Researcher: The target is cyclopentanol dehydrogenase: MGLEQDVAIAARWDEIVVEAEQRFGRLDILVNNAGVLILKPVEETTEEEWDLIFRINAKGVFLGTKAAAPALVRSGGGSIVNISSIYGIVGAPSAAAYEASKGAVRLLTKASAVDLAKYGIRVNSVHPGVIATPMTTGLLATPESTKAVLSTTILDRPGQPEEVSNVVLFLASDEASFVTGAEYVVDGGYTAQ

The starting antibody Fv is: VH: QVQLVQSGAEVKKPGASVKVSCKASGYTFTYEFIHWVRQAPGQGLEWMGYIRPRDGWTKYHQNFKDRVTMTRDTSISTAYMELSRLRSDDTAVYYCARENEDTSGYRFPSYWGQGTTVTVSS VL: DIVMSQSPSSLSASVGDRVTITCKSSQSVYDYIFKKNSLAWYQQKPGKSPKLLIYWASNRASGVPDRFSGSGSGTDFTLTISSLQPEDFATYYCQQTLDYVTFGQGTKLEIK

In silico complex, binder last:
């Protein structure tokens, strides 16, 4: 289910959860996927850019988790999947605030898994590598830039959005019943070396 | 109308196992937790655990964790509680109960089966 | 386990009396997700299954008469029957659901 909303606004999250329960009768799955990217090194990143990135990428995940928890508990438990990044695990140049925010998502996932386990709620993160999306169109515009961003990717191509969504689907399903607090890397081997 | 109908009375010897069934009707079986609660003669209520019928996820009280198994068969809307290595102090009425759906009360058993008497004697 | 202690263990009263039963938990039963106290009261008559009276400390369950009320917070809770009726003679249990599930030991309410 997809509804438009500003993830940094707690009141809007409450409205989205109520509408989801009204339309579907229950809420079993939350996917926290909203994010923004600013490509600047740490010394060139403004406080305003830092605050924006953290408000969307990190605070948005926290607020979504908090707002959905009552509905997930009413449904008898469920699954939360948080979309982080390989850059929540490893560093790269010129994305310091983005990387920090995705590292925050990585650990918030583990904390949420611990806190919500008693309700039968599983919480996992997915860490995509270079995926062919509108966000990466510019990075993949030329053979030279493509080679640069894929240089450590063992499978030597960008992933497709469905290759990430298949992992999200697994983590959301009851087939992942013993998987919580986990980091699922979907990066064509980028972080393996 | 929500209804939980339990299997009949059982007489067992110490060391045996008992499996009590609880057939649900009047609601979507997979949507609501089933609790198991027992009551020894003249005693209070003792919570044993619960099961989420959708996927079989369970939570057991520590006193029963090593001896109880709660299962379900969603095709016949039936929950089961099996207690092994029975002792004489396991003599009790065993209840299944469903949580309340029409209030904001969650994890409060509100629809109870009729109870199943299990007697453990040598 | 959160231990639930009821007082008194038994009580004799007459039709029309106001009755109070208390329940004390060994730690707070406040649920931060729902922002409510995870406490319920049950009535049980001999040979019958328990009946839910009060949930979330103060909410009457469907079909429960107005004479039953619950109050309290944190660790101290009270069930009040404002004007006792003949059908109210039973055993009453409090219950918490914050951390696993535990019941109080029960309070037997008898006719005087």
């Amino acid at each position: 289910m997809g509804l438009e909303q500003d993830v940094a606004i707690a009141a809007r999250w409450d409205e989205i959860v109520v509408e989801a329960e009204q339309r579907f009768g229950r809420l079993d799955i939350l996917v926290n996927n909203a994010g923004v990217l600013i490509l600047k090194p740490v010394e060139e990143t403004t406080e305003e850019e830092w605050d924006l990135i953290f408000r969307i990428n990190a605070k948005g995940v926290f607020l979504g988790t908090k707002a959905a928890a009552p509905a997930l508990v009413r449904s008898g438990g469920g699954s939360i999947v948080n979309i982080s990044s390989i850059y929540g695990i490893v560093g790269a140049p010129s994305a310091a605030a983005y990387e920090a925010s995705k590292g925050a998502v990585r650990l918030l996932t583990k904390a949420s898994a611990v806190d919500l386990a008693k309700y039968g709620i599983r919480v996992n993160s997915v860490h995509p590598g270079v995926i062919a999306t509108p966000m990466t169109t510019g990075l993949l515009a030329t053979p030279e830039s493509t080679k640069a961003v894929l240089s450590t990717t063992i499978l030597d191509r960008p992933g497709q959005p469905e290759e990430v969504s298949n992992v999200v689907l697994f983590l959301a399903s009851d087939e992942a019943s013993f998987v919580t607090g986990a980091e699922y890397v979907v990066d064509g081997g980028y972080t393996a070396q | 109308q929500v209804q939980l109908v339990q299997s009949g009375a059982e007489v067992k010897k110490p060391g045996a196992s008992v499996k009590v069934s609880c057939k649900a009707s009047g609601y979507t079986f997979t949507y609501e937790f089933i609790h198991w609660v027992r009551q020894a003669p003249g005693q209070g209520l003792e919570w044993m655990g619960y099961i989420r019928p959708r996927d079989g996820w369970t939570k057991y009280h520590q006193n029963f964790k090593d001896r109880v198994t709660m299962t379900r068969d969603t095709s016949i809307s039936t929950a089961y509680m099996e207690l092994s290595r029975l002792r004489s102090d396991d003599t009790a009425v065993y209840y299944c109960a469903r949580e309340n759906e029409d209030t904001s009360g969650y994890r409060f058993p509100s629809y109870w089966g009729q109870g199943t008497t299990v007697t453990v004697s040598s | 386990d959160i231990v639930m202690s009821q007082s008194p263990s038994s009580l004799s009263a007459s039709v029309g009396d106001r009755v109070t039963i208390t329940c004390k938990s060994s730690q707070s039963v406040y649920d931060y997700i729902f922002k409510k106290n995870s406490l319920a009261w049950y009535q049980q008559k001999p040979g019958k299954s328990p009946k839910l009276l009060i949930y979330w400390a103060s909410n009457r369950a469907s079909g429960v008469p107005d004479r039953f009320s619950g109050s309290g917070s944190g660790t101290d809770f009270t069930l009040t029957i404002s004007s006792l009726q003949p059908e109210d003679f039973a055993t009453y249990y409090c219950q918490q659901t914050l951390d696993y599930v535990t019941f109080g030991q029960g309070t037997k309410l008898e006719i005087k």

How does it sit?

Modeller: Every structure and binding effect discussed here is computed rather than measured. Numbering is sequential along each chain; binder residues are marked heavy or light, and the rest are the target's.

Heavy CDR-H2 meets the target's loops: heavy R52 hydrogen-bonds to the backbone of G76 and G120, and heavy R54 forms salt bridges with D28 and D174. In CDR-H1, heavy Y31 rests on R26 and heavy F33 on G76. Light I33 and light F34, in CDR-L1, cover a helical patch of A69, P70, V73 and Y119.

Researcher: Heavy R107, in CDR-H3, grazes V73 and Y119. Will heavy R107Y let the binder engage the target more strongly?

Modeller: No, less strongly, by prediction. The variant has no reliable placement, so contacts cannot explain the loss. The arginine stays.

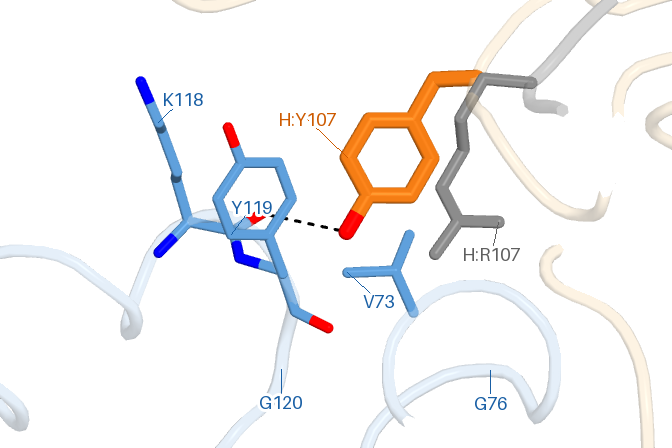
Heavy R107Y near target V73, K118 and Y119, with the old side chain gray, the new one orange and target residues blue. These views use one predicted model apiece and draw its polar contacts as dashes; the discussion ignores those that don't recur across predictions.

Researcher: Heavy R52 makes those backbone bonds to G76 and G120. Would you expect heavy R52N to loosen the hold?

Modeller: Yes, the predicted hold loosens, so the starting design stands. The pose is uncertain, but asparagine may be too short to span those backbone groups.

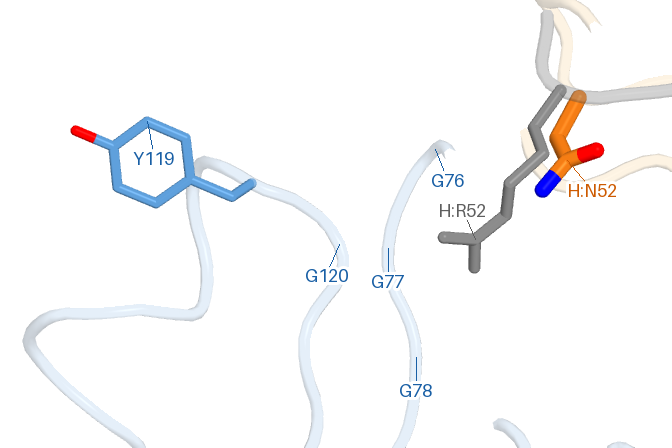
Heavy R52N, laid onto the earlier design's pose, near target G76 and G120.

Researcher: Heavy E101, in CDR-H3, has no lasting target contact. Is heavy E101R deleterious to binding?

Modeller: No, it is predicted to be advantageous, and becomes the best design so far. The arginine lies near R26, another positive charge, so the contacts do not explain the gain.

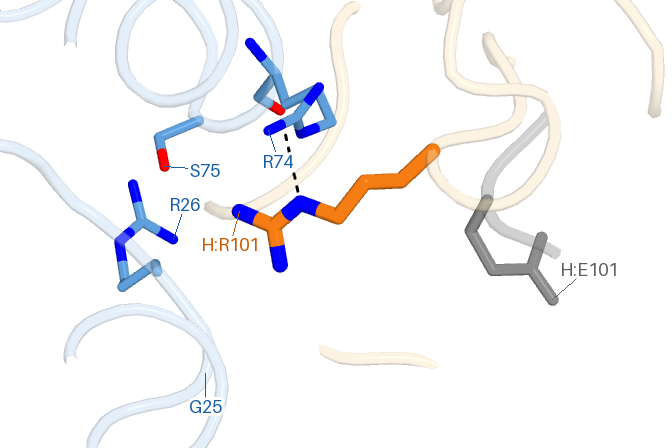
Heavy E101R near target R26, R74 and S75.

Researcher: Heavy Y31 and heavy F33 lie against R26 and G76, heavy K59 brushes K118, and light I33 covers A69, P70 and Y119. Is heavy Y31D/F33D/K59D with light I33Y worth pursuing?

Modeller: No, it is predicted to bind far worse and is dropped. No dependable pose emerges. Trading rings for carboxylates may cost packing, but no single substitution can be blamed.

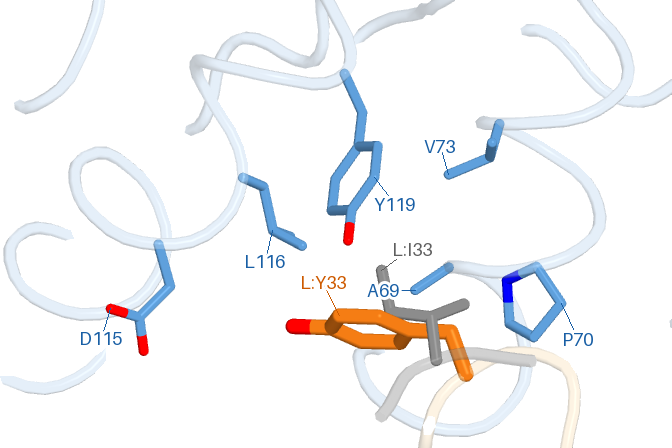
Light I33Y near target A69, P70 and Y119.

Researcher: Heavy Y106 rests on V73, and heavy R107 skims K118 and Y119. Will heavy Y31D/F33Y/Y106P/R107S, which also changes the rings on R26 and G76, strengthen engagement?

Modeller: No, modelled engagement is far weaker, and none is kept. The placement is unreliable; proline might distort CDR-H3, and heavy Y31D recurs from the previous round, but neither is isolated.

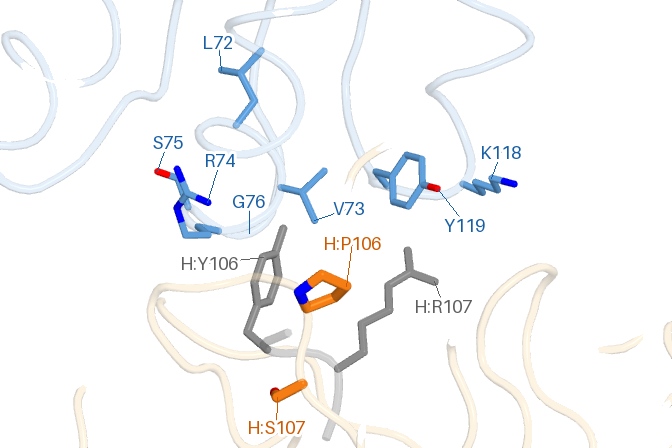
Heavy Y106P/R107S near target V73, K118 and Y119.

Researcher: Heavy T58, in CDR-H2, makes no consistent contact. Would heavy T58I loosen the hold?

Modeller: No, the computed hold is about the same, so it is not adopted this round. The isoleucine also lacks a stable partner, which may explain the tolerance, although heavy R101 settles against R74 and S75.

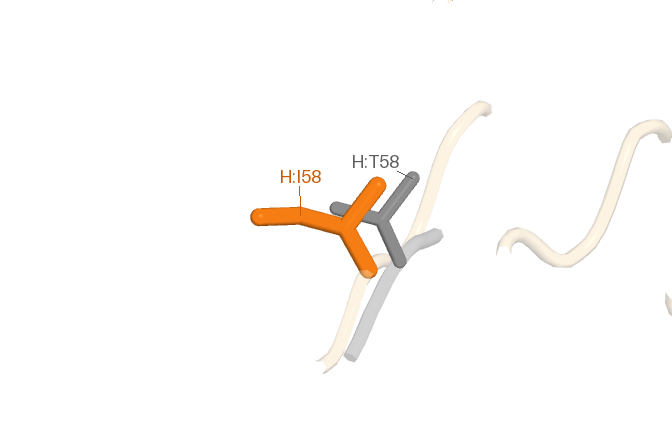
Heavy T58I, with no target residue close enough to draw.

Researcher: In CDR-H3, heavy S104 just reaches R74 and heavy Y106 sits on V73. Is heavy S104Q/Y106F deleterious?

Modeller: No, it is predicted to be neutral, leaving the best design so far unchanged. The phenylalanine leans on R74, the glutamine has no regular contact, and heavy Y31 leaves R26. Gains and losses may cancel.

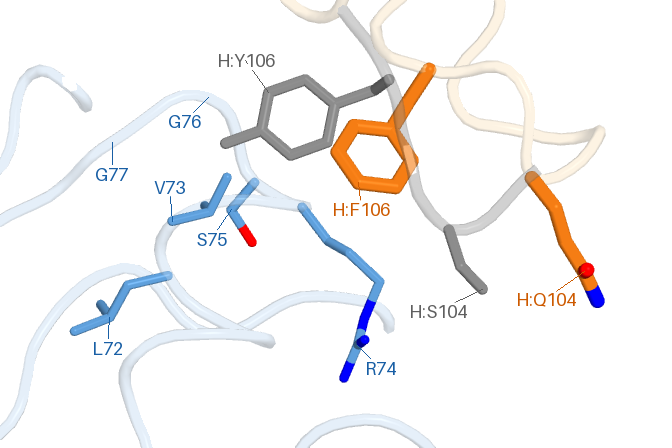
Heavy S104Q/Y106F near target V73 and R74.

Researcher: Is heavy F33Y/T58I with light I33L/L98E worth pursuing? Heavy F33 touches G76 and light I33 the helical patch, while heavy T58 and light L98, in CDR-L3, lack steady partners.

Modeller: Yes, it is predicted to bind better, and all four carry forward. Heavy Y33 stays on G76 and adds a hydrogen bond to its backbone, while light E98 forms a salt bridge with K118. Light L33 still covers A69, P70 and Y119, and heavy I58 remains unengaged. Elsewhere, heavy D55 meets S177 and light D31 meets Y119. The new polar pairings plausibly help, though the credit cannot be divided.

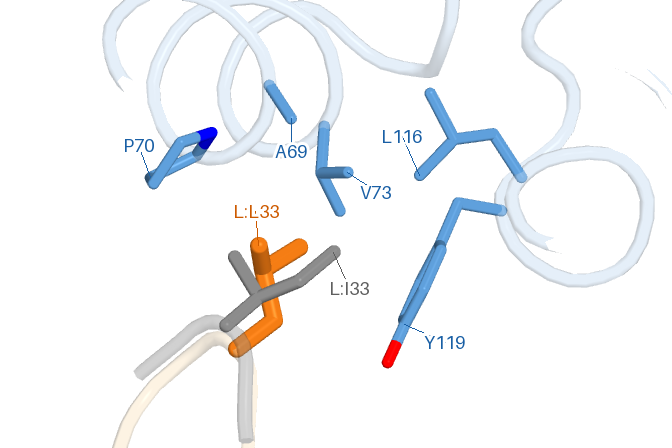
Light I33L near target A69, P70 and Y119.

Researcher: Heavy R54 pairs with D28 and D174 but sits near positive R26. Will heavy R54G let the binder engage more strongly?

Modeller: No, less strongly in the model, so arginine remains. Glycine scarcely reaches D174. The lost salt bridges probably outweigh any relief from repulsion.

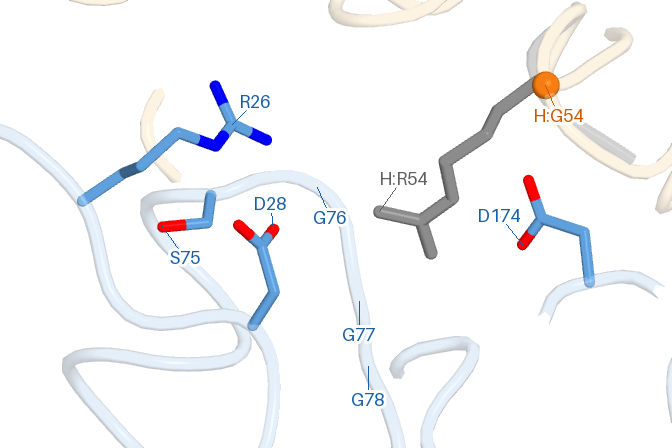
Heavy R54G near target R26, D28 and D174.

Researcher: Neither heavy G56 in CDR-H2 nor light V29 in CDR-L1 keeps contact with the target. Would you expect heavy G56H with light V29I to loosen the hold?

Modeller: No, the pair tightens the predicted hold, giving the best design so far. Neither new residue engages the target steadily, but heavy W57 gains contact with R122. The effect may be indirect, through loop shape, and could come from either substitution.

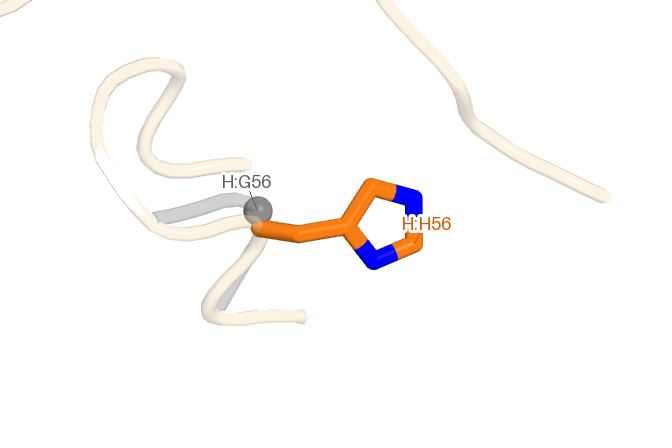
Heavy G56H, with no target residue close enough to draw.

Researcher: Heavy Y33 bonds to the G76 backbone, and light E98 pairs with K118. Is heavy Y33R with light E98I deleterious?

Modeller: Yes, deleterious by prediction, and both are discarded. Each new side chain merely brushes K118. Losing the G76 contacts, the salt bridge or both is the likely cause.

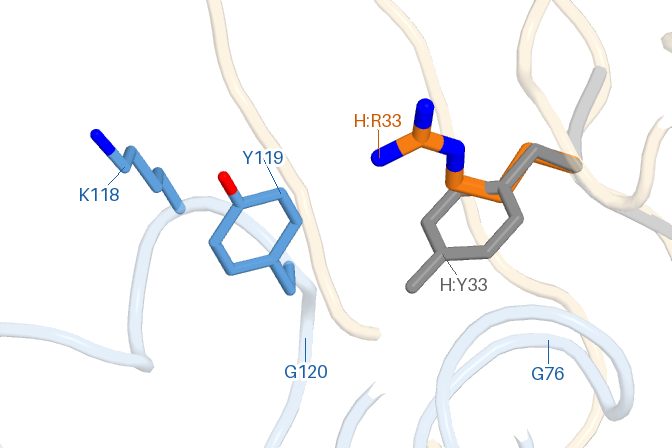
Heavy Y33R near target G76 and K118.

Researcher: Heavy Y33 holds G76, and heavy D55 touches D174 and S177. Heavy W57 lies across A117, G120 and R122, while heavy R107 grazes K118 and Y119. Is heavy Y33N/D55N/W57F/R107I worth pursuing?

Modeller: No, it is expected to bind far worse and is set aside. Without a trustworthy pose, reduced aromatic surface is only a possible explanation.

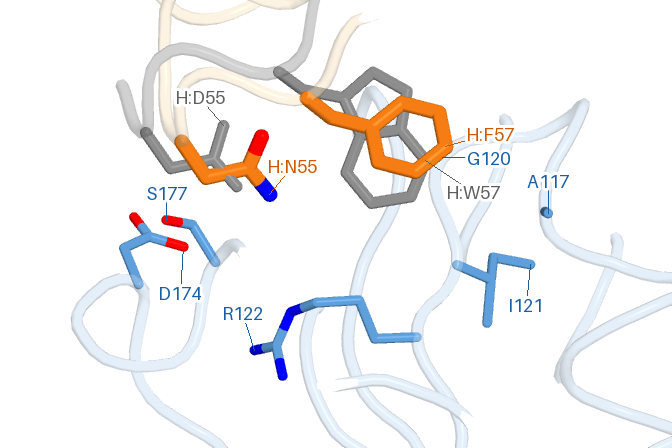
Heavy D55N/W57F near target A117, R122, D174 and S177.

Researcher: Heavy E99, in CDR-H3, has no persistent target contact. Will heavy E99P strengthen engagement?

Modeller: No, predicted engagement weakens, so glutamate stays. Proline finds no partner either, though heavy R101 gains a hydrogen bond to the G25 backbone and light L33 reaches V73. Those contacts do not explain the loss; proline may constrain the loop unfavorably.

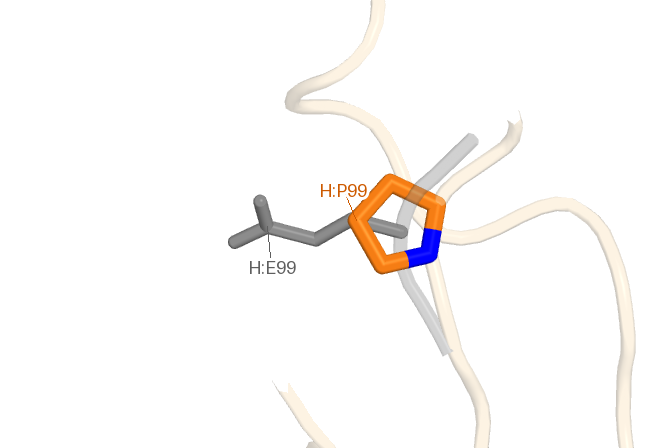
Heavy E99P, with no target residue close enough to draw.

Researcher: Heavy D55 sits against S177 and the similarly charged D174, while heavy G105 skims V73. Would heavy D55A/G105A loosen the hold?

Modeller: Yes, the modelled hold loosens greatly, and neither is kept. Heavy A55 hardly reaches D174 and S177, and heavy A105 has no stable contact. Heavy R52 loses G120, lying instead against G76 and G77, near positive R26. The aspartate may position that arginine, or CDR-H3 may need glycine's flexibility.

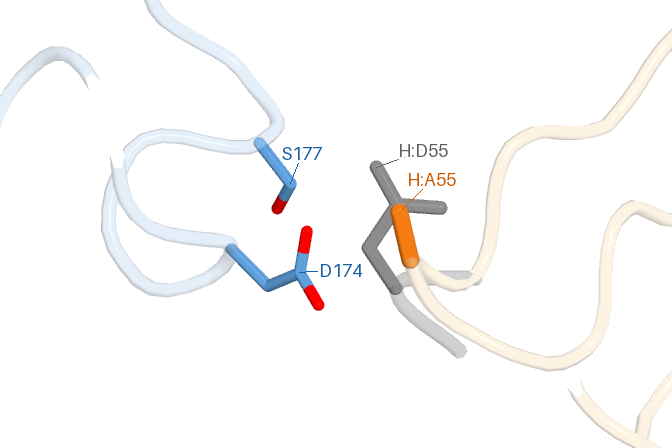
Heavy D55A near target D174 and S177.

Researcher: Heavy Y33 both rests on G76 and bonds to its backbone. Is heavy Y33Q alone deleterious?

Modeller: Yes, it is computed to be deleterious, so tyrosine stays. Glutamine makes only glancing contact with G76. It can donate hydrogen bonds, but probably lacks the reach and flat face that suit an exposed glycine.

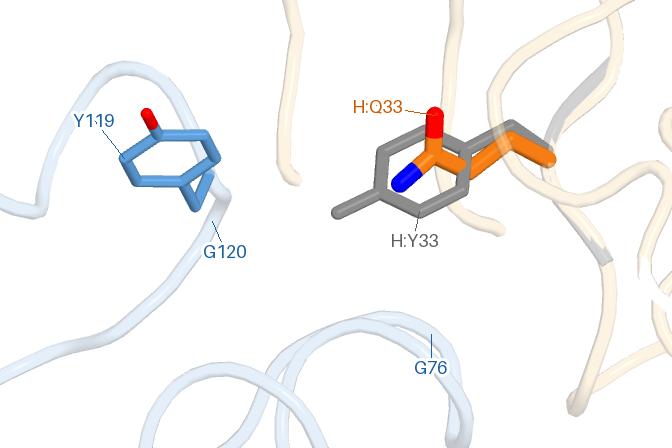
Heavy Y33Q near target G76, Y119 and G120.

Researcher: Which design is best overall?

Modeller: The one carrying heavy F33Y/G56H/T58I/E101R and light V29I/I33L/L98E: VH: QVQLVQSGAEVKKPGASVKVSCKASGYTFTYEYIHWVRQAPGQGLEWMGYIRPRDHWIKYHQNFKDRVTMTRDTSISTAYMELSRLRSDDTAVYYCARENRDTSGYRFPSYWGQGTTVTVSS VL: DIVMSQSPSSLSASVGDRVTITCKSSQSIYDYLFKKNSLAWYQQKPGKSPKLLIYWASNRASGVPDRFSGSGSGTDFTLTISSLQPEDFATYYCQQTEDYVTFGQGTKLEIK

It is predicted to bind far better than the start, with moderate confidence in its interface.

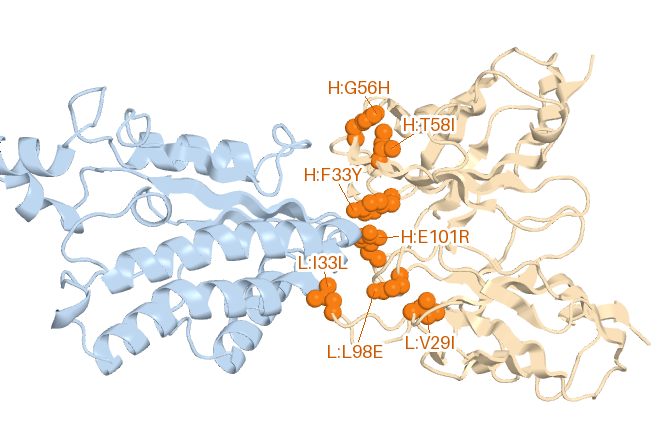
The final complex, with the target pale blue, the binder pale orange and side chains that differ from the start as orange spheres.

Researcher: What does this target want from a binder?

Modeller: The predictions favor long hydrogen-bond donors for its exposed backbone: arginine at heavy 52 for G76 and G120, and tyrosine at heavy 33, whose ring also covers G76. They favor complementary charges too, with arginine at heavy 54 for D28 and D174 and, judging from combined substitutions, glutamate at light 98 for K118.

Aromatics at heavy 31, 57 and 106 and hydrophobic residues at light 33 and 34 supply the modelled packing, though their individual worth is untested. In CDR-H3, arginine is favored at heavy 101 and 107.

The predictions discourage shortening heavy 33, 52 or 54, putting proline at heavy 99, adding several acids across the interface, or turning heavy D55 and heavy G105 into alanines together. Even residues with little target contact can matter.